Residue replacements in a minibinder against a DUF4259 domain-containing protein

A tryptophan on a helix near the N-terminus is the most distinctive residue of this site on the target, a DUF4259 domain-containing protein from Bacillales. Nearby lie a largely hydrophobic pair of strands and several loops. The 92-residue binder meets this surface with a short strand and three helices.

Target sequence: MSQLAGVWASNHRLAVGRFVIRRGRVVIGAWGYGIFENDDALDIRDRFRRHSREGLPMEEVTKRCMEDFPDPMNDVSVVLALAALQMEQNKLQPEIKRRALVMIAERKEIGSWVNPDKRIRELEVFKQKLLRF

Starting binder sequence: SPQIKLDVPVDESMPRKIIFIYIIQGLLKELERLEKIAKEKGDEELAKIIKEMHDEYLEKFKALEGAEEKAYQELFEEMAGFIFKVKRRLAQ

Predicted starting complex, target first:
Amino acid sequence: MSQLAGVWASNHRLAVGRFVIRRGRVVIGAWGYGIFENDDALDIRDRFRRHSREGLPMEEVTKRCMEDFPDPMNDVSVVLALAALQMEQNKLQPEIKRRALVMIAERKEIGSWVNPDKRIRELEVFKQKLLRF
Amino acid sequence: SPQIKLDVPVDESMPRKIIFIYIIQGLLKELERLEKIAKEKGDEELAKIIKEMHDEYLEKFKALEGAEEKAYQELFEEMAGFIFKVKRRLAQ
């Protein structure tokens, strides 16, 4: 391995951590274990920011963010992203907080993570933020 | 946002070690594809980096014969992270 390739590879600290299996196909859409280090969470954040700029109430912003997801309150990436974004706005809804805490406690979807221990550590940090809110 | 999509013969019933072995093989093929794309776009520096990393990952994978799940897990994570970085550069 050339010195250039080695430096470039060592600078990639992205820890890709989630895979989804469907009939002989694998999709990897997370490049880390943090709340926003995946495609679904980023899509939620973009929609949340757009609707917030429209001046909508928090409940309506949240509802609109979920419209394109078929079962959004059962989607860990969606619920955790919304909880994080609502906390940033100092307007965390009790329903969102409660659901996020349940999903963390259940280790929901943890088997889709390449290194479950790394995801659990991120979730425990996030859980403490939720509890202190 | 980029995704890595692999055509590999896996299902959820397989042991995770076996799933990771197949995924690593798919990631090696994905690196070959990305090298060609880099060349097609005229990014010869990136194409060279991809080729060198592909060859290094292949040797690491061969060296893991008989290893436990954790070793394959770590290689998978490293390779996928590199591929995301490549995809981000190709999207610029």

All structures and outcomes here are computed, and none has been confirmed by experiment. Replacements are always in the binder. Each mutant is built from and compared with the reference, meaning the best design up to that point.

The first mutant, p.Ala80Val/p.Lys85Ala, alters the third helix. Ala80 rests against target Val16, while Lys85 lies along target Trp8 and His12 and hydrogen-bonds to the Trp8 backbone. The calculation disfavors the pair. No reliable binding mode emerges, so the cause is uncertain, though a branched valine may fit poorly where alanine sat.

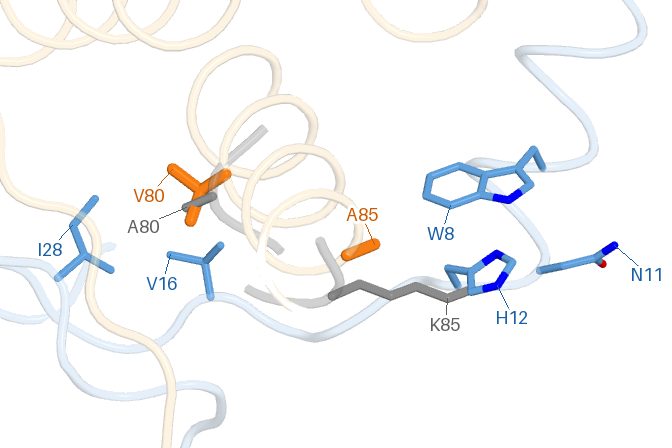
The p.Ala80Val/p.Lys85Ala sites beside target Trp8, His12, Val16 and Ile28, with old side chains in gray, new ones in orange and target residues in blue. Here and below, any dashes link polar atoms that lie close in one sampled model; some don't hold up in repeat predictions, and the text doesn't count them.

In p.Ala80Met, only the alanine facing target Val16 changes. This mutant scores about level with the reference and is not kept. Methionine reaches target Ile28 as well as Val16, but binder Phe84 loses both, and binder Phe76 leaves target Phe19. The flexible side chain seems to displace its neighbors' contacts for no net gain.

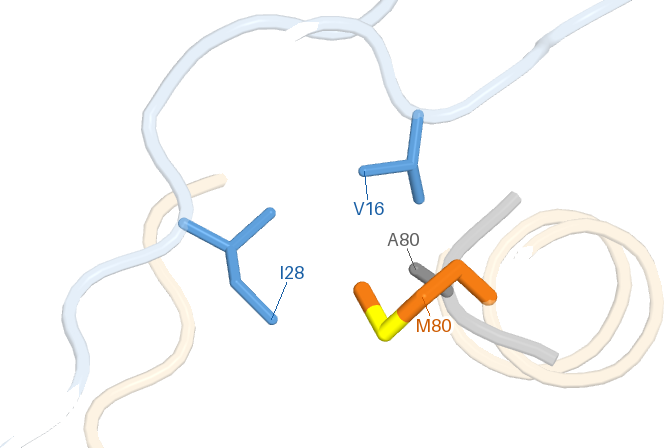
The p.Ala80Met replacement with target Val16 and Ile28.

The mutant p.Pro2Tyr/p.Met53Ile changes a proline that grazes target Asp39 and a second-helix methionine that covers target Met1, Ala5 and Ala9. The calculation is essentially indifferent, and the reference stands. Tyr2 stays peripheral, and Ile53 retains Met1 and Ala5 without reaching Ala9, suggesting that a shorter hydrophobic side chain can serve here.

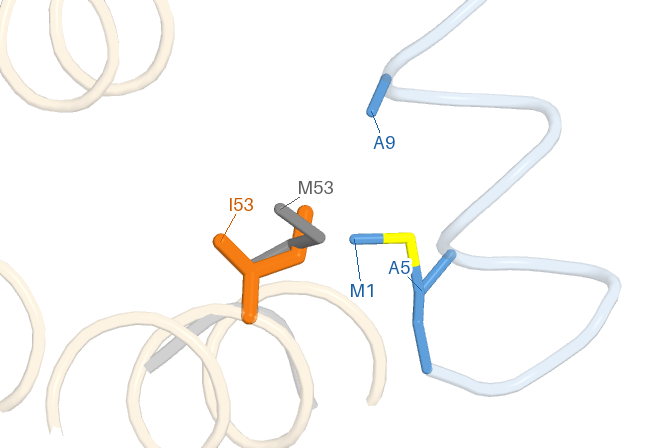
The p.Met53Ile replacement with target Met1, Ala5 and Ala9.

Both residues replaced in p.Leu46Gly/p.Val86Pro touch target Trp8, from the second and third helices respectively. The mutant scores far below the reference. Its placement on the target is too uncertain to interpret. Glycine removes hydrophobic cover from the indole and proline interrupts helical hydrogen bonding, so either could be responsible.

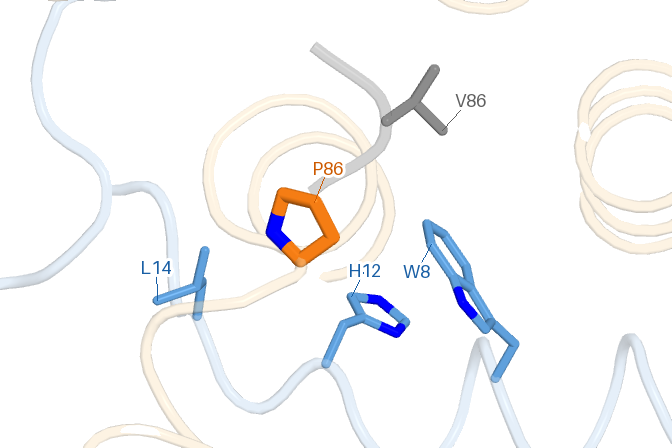
The p.Val86Pro variant laid onto the earlier design's pose, with target Trp8, His12 and Leu14.

In p.Asp7Val/p.Phe76Ala, the strand aspartate forms a salt bridge with target Arg25, and the third-helix phenylalanine sits among target Phe19, Ile28 and Val114. The calculation strongly disfavors this mutant, again without a trustworthy model of the complex. Removing the ring plausibly leaves a hydrophobic cavity, but its effect cannot be separated from that of the lost charge.

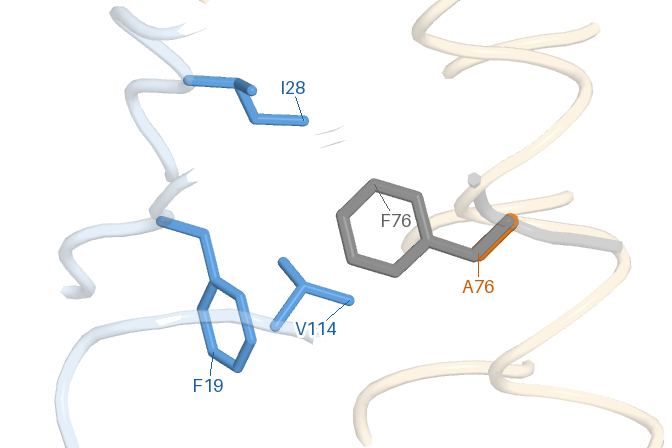
The p.Phe76Ala replacement with target Phe19, Ile28 and Val114.

The single replacement p.Lys85Gly removes the side chain that runs along target Trp8 and His12 and bonds to the Trp8 backbone. It scores above the reference and is carried forward. Gly85 itself makes little contact, but binder Gly81 gains a backbone hydrogen bond with target Leu14, binder Phe84 meets that leucine, and binder Glu78 reaches target Arg13. Removing the lysine probably lets the helix settle against this loop, outweighing the lost contacts.

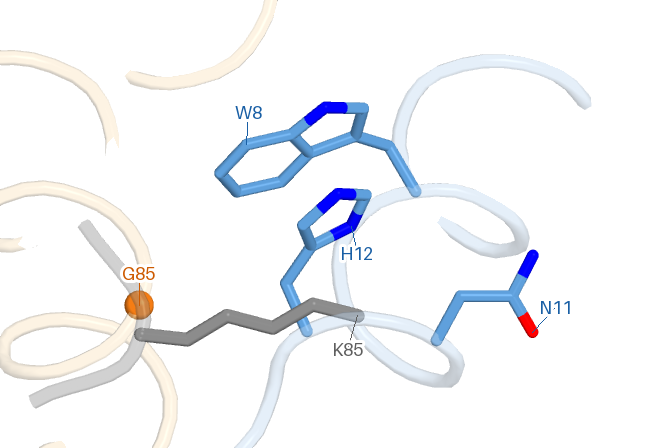
The p.Lys85Gly replacement with target Trp8, Asn11 and His12.

With Gly85 in place, p.Glu56Lys/p.Ala80Met changes the residues touching target Met1 and Val16, respectively. The result falls far below the reference. Lys56 still touches Met1 and Met80 again reaches target Ile28, but the new contacts with target Arg13 and the Leu14 backbone disappear. Methionine was tolerated earlier and may obstruct the closer fit now, although the charge reversal could also contribute.

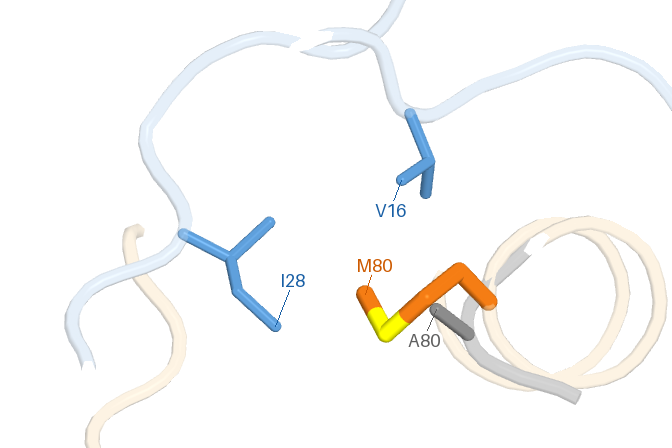
The p.Ala80Met replacement in the Gly85 background, with target Val16 and Ile28.

The mutant p.Pro2Ile/p.Ala80Gly replaces a proline that now skirts target Ile28 to Ala30, along with the alanine against target Val16. It is favored by the calculation and becomes the reference. Ile2 lies loosely near target Trp31 and Asp39. Gly80 only brushes Val16, while binder Phe76 gains that valine and binder Phe84 regains target Trp31. The vacated space may help these rings settle, though neither replacement is tested alone.

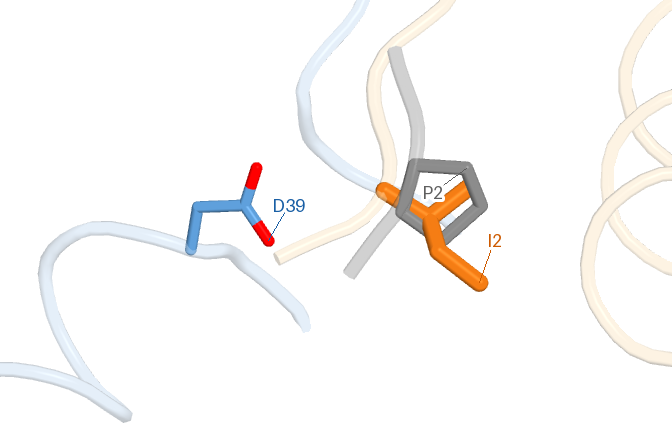
The p.Pro2Ile replacement with target Asp39.

In p.Phe20Leu/p.Leu46Asn, the original residues contact target Phe19, from the first helix, and target Trp8. This combination is heavily disfavored. Leu20 scarcely reaches Phe19, Asn46 puts a polar amide against the indole, and binder Glu52 loses its hydrogen bonds to target Ser2. Poorer hydrophobic packing at either site is a likely cause.

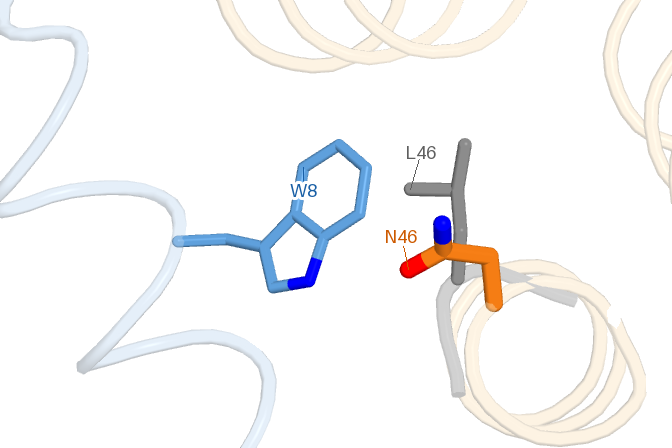
The p.Leu46Asn replacement with target Trp8.

The mutant p.Gly80Ala/p.Gly85Lys restores the starting residues at two glycines that lie lightly against target Val16 and against target Trp8 and His12. It scores far below the reference. Ala80 touches Val16, and Lys85 bonds to the backbone of target Trp8 and Ala9, while binder Arg88 loses target Leu14. Despite their own contacts, these side chains probably hinder the seating of the helix.

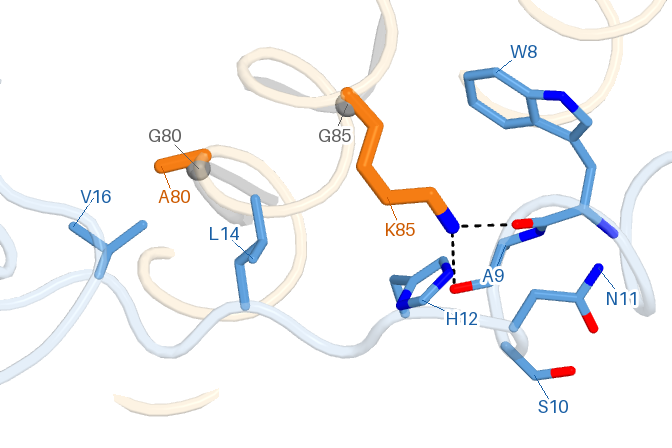
The p.Gly80Ala/p.Gly85Lys replacements with target Trp8, Ala9, His12, Leu14 and Val16.

In p.Arg16Lys/p.Ile49Phe, the first-helix arginine hydrogen-bonds to the backbone of target Gly111 and Val114, and the second-helix isoleucine contacts target Ala5 and Trp8. The calculation disfavors the change. Lys16 meets target Phe19 and keeps the Gly111 bond but not the one to Val114. Phe49 adds target Leu4, yet binder Leu46 loses Trp8. Lysine may span the loop less well than arginine, or the ring may crowd its neighbors.

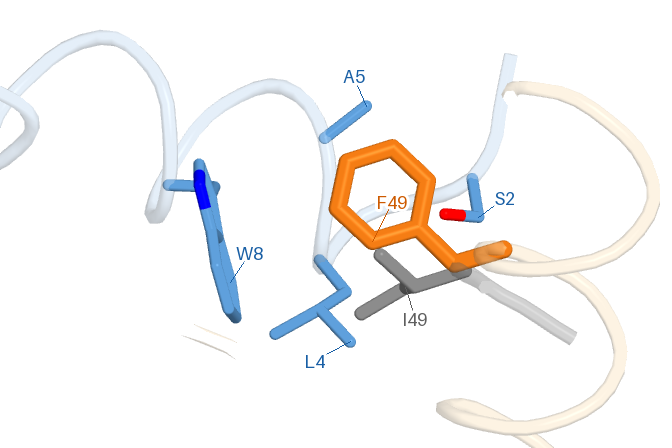
The p.Ile49Phe replacement with target Ser2, Leu4, Ala5 and Trp8.

The replacement p.Gly80Val acts alone on the glycine close to target Val16. It scores well below the reference, a large drop. Valine contacts target Val16 and Ile28, while binder Phe84 loses target Leu14, Val16 and Ala30. A branched side chain here appears to wedge the phenylalanine away from its patch, which would also fit the earlier valine mutant.

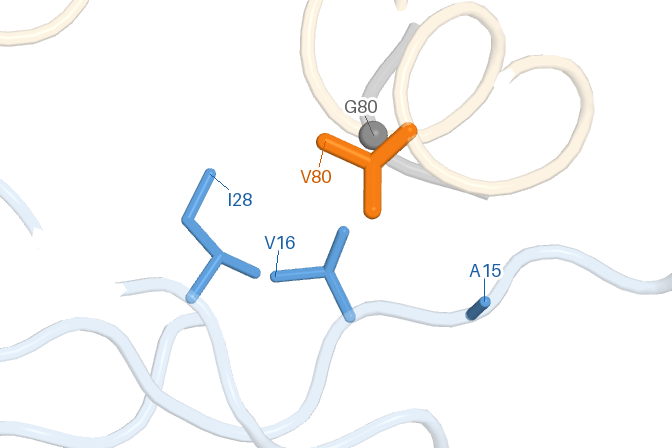
The p.Gly80Val replacement with target Ala15, Val16 and Ile28.

The mutant p.Phe84Ile/p.Arg88Asp changes that phenylalanine, which spans target Leu14, Val16, Ile28, Ala30 and Trp31, and an arginine lying against Leu14. It is strongly disfavored by the calculation. Ile84 retains only Leu14 and Trp31, and Asp88 makes no lasting contact. Both side chains seem too short to cover the surface their predecessors did.

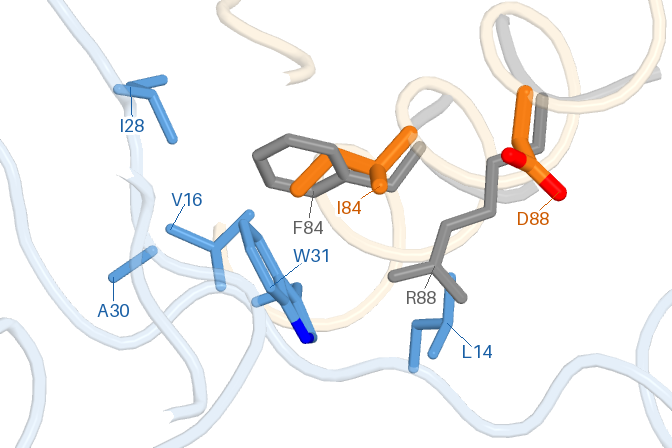
The p.Phe84Ile/p.Arg88Asp replacements with target Leu14, Val16, Ile28, Ala30 and Trp31.

In p.Leu6His/p.Leu46Met, the strand leucine pairs through its backbone with target Val26, and the helical leucine touches target Trp8. The mutant scores below the reference. Met46 preserves the tryptophan contact, but His6 disengages, binder Ile2 takes over from Ile4 in pairing with target Ile28, and binder Asp7 loses target Arg25. The strand appears to slip out of register, perhaps because histidine suits this position poorly.

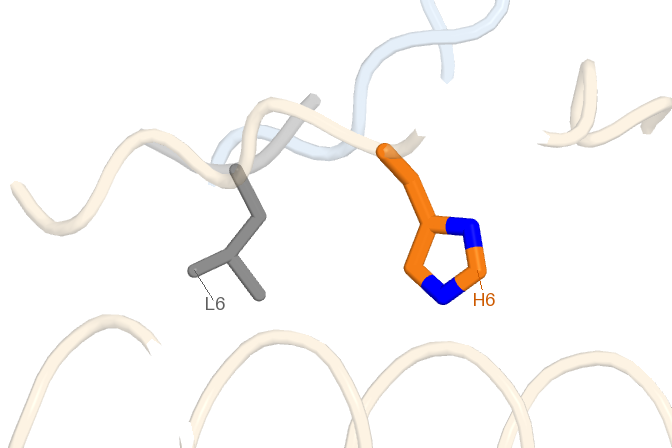
The p.Leu6His site with the old binder laid onto the new pose, where no target residue is close enough to be drawn.

The mutant p.Arg16Tyr/p.Glu45Asp replaces the arginine bonded to the target backbone at Gly111 and Val114 and a glutamate that just reaches target Leu4. This pair is disfavored. Tyr16 lies against target Phe19 without those hydrogen bonds, and Asp45 is out of contact. Since the glutamate contributed little, the arginine is the likelier loss.

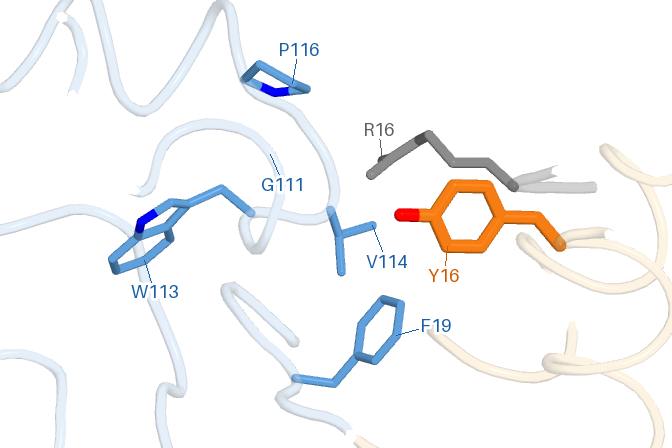
The p.Arg16Tyr replacement with target Phe19, Gly111, Trp113 and Val114.

In p.Lys5Asn/p.Asp11Asn, the strand lysine has marginal contact with target Val26 and Val27, as does the loop aspartate with target Ile21. The calculation favors this mutant, and it becomes the reference. Both asparagines remain peripheral, and the backbone of binder Gln3 gains a hydrogen bond to target Asp39. The contacts offer no clear explanation for the improvement.

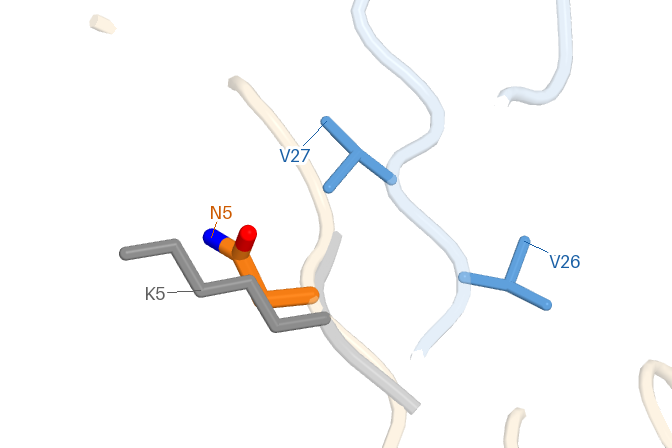
The p.Lys5Asn replacement with target Val26 and Val27.

The mutant p.Ile2Val/p.Ile49Ala shortens one isoleucine that now rests against target Trp31 and another against target Ala5 and Trp8. It scores below the reference. Val2 loses its contact, and Ala49 only grazes the target helix. New hydrogen bonds from binder Arg16 and Glu77 apparently do not make up for the lost hydrophobic packing.

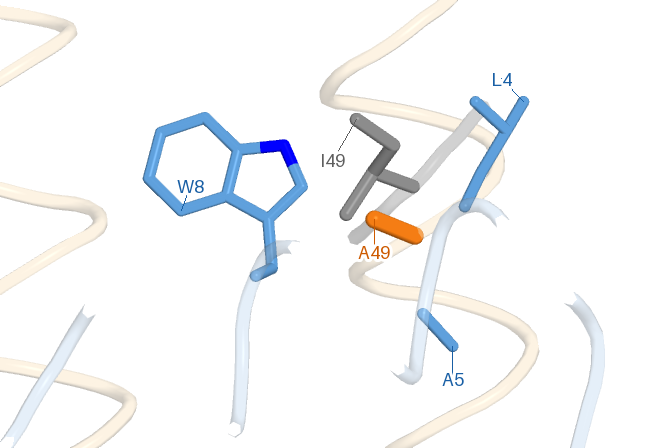
The p.Ile49Ala replacement with target Leu4, Ala5 and Trp8.

The best design overall is therefore p.Pro2Ile/p.Lys5Asn/p.Asp11Asn/p.Ala80Gly/p.Lys85Gly. It scores far above the starting design, and its interface is predicted with confidence.

Final binder sequence: SIQINLDVPVNESMPRKIIFIYIIQGLLKELERLEKIAKEKGDEELAKIIKEMHDEYLEKFKALEGAEEKAYQELFEEMGGFIFGVKRRLAQ

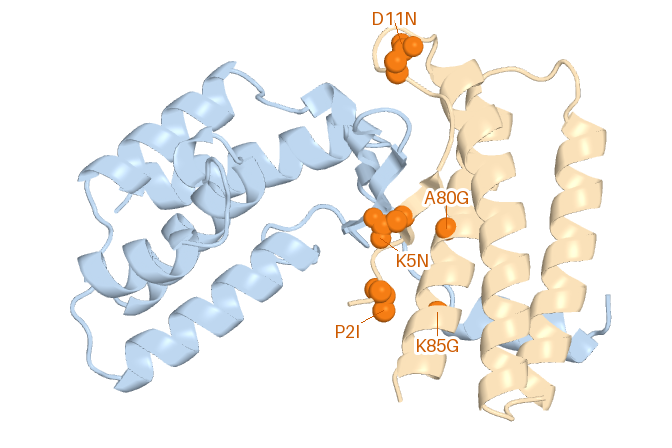
The final complex, with the target in pale blue, the binder in pale orange and side chains that differ from the start as orange spheres.

The predictions favor a binder whose third helix lies close against the target loop from Arg13 to Val16. Glycine at binder position 85 helps by itself, and glycine at position 80 belongs to the best combination. This arrangement lets binder Gly81 bond to the target Leu14 backbone while the large rings of binder Phe76 and Phe84 cover target Val16, Ile28 and their hydrophobic neighbors.

Around target Trp8, the predictions favor medium-sized hydrophobic residues such as binder Leu46, Ile49 and Val86. They also favor binder Ile4 and Leu6 holding the strand in register with target Ile28 and Val26, an aromatic ring at binder position 20 against target Phe19, and arginine at binder position 16 to reach the target backbone near Val114. At the periphery, isoleucine at binder position 2 and asparagines at 5 and 11 are retained. Most of these preferences rest on paired replacements and are correspondingly tentative.

The changes to avoid, by these calculations, are valine at binder position 80, lysine at 85, smaller replacements for the interface phenylalanines, and polar or helix-breaking residues around target Trp8. A side chain that gains contacts of its own can still lower the predicted quality of the interface if it displaces those of its neighbors.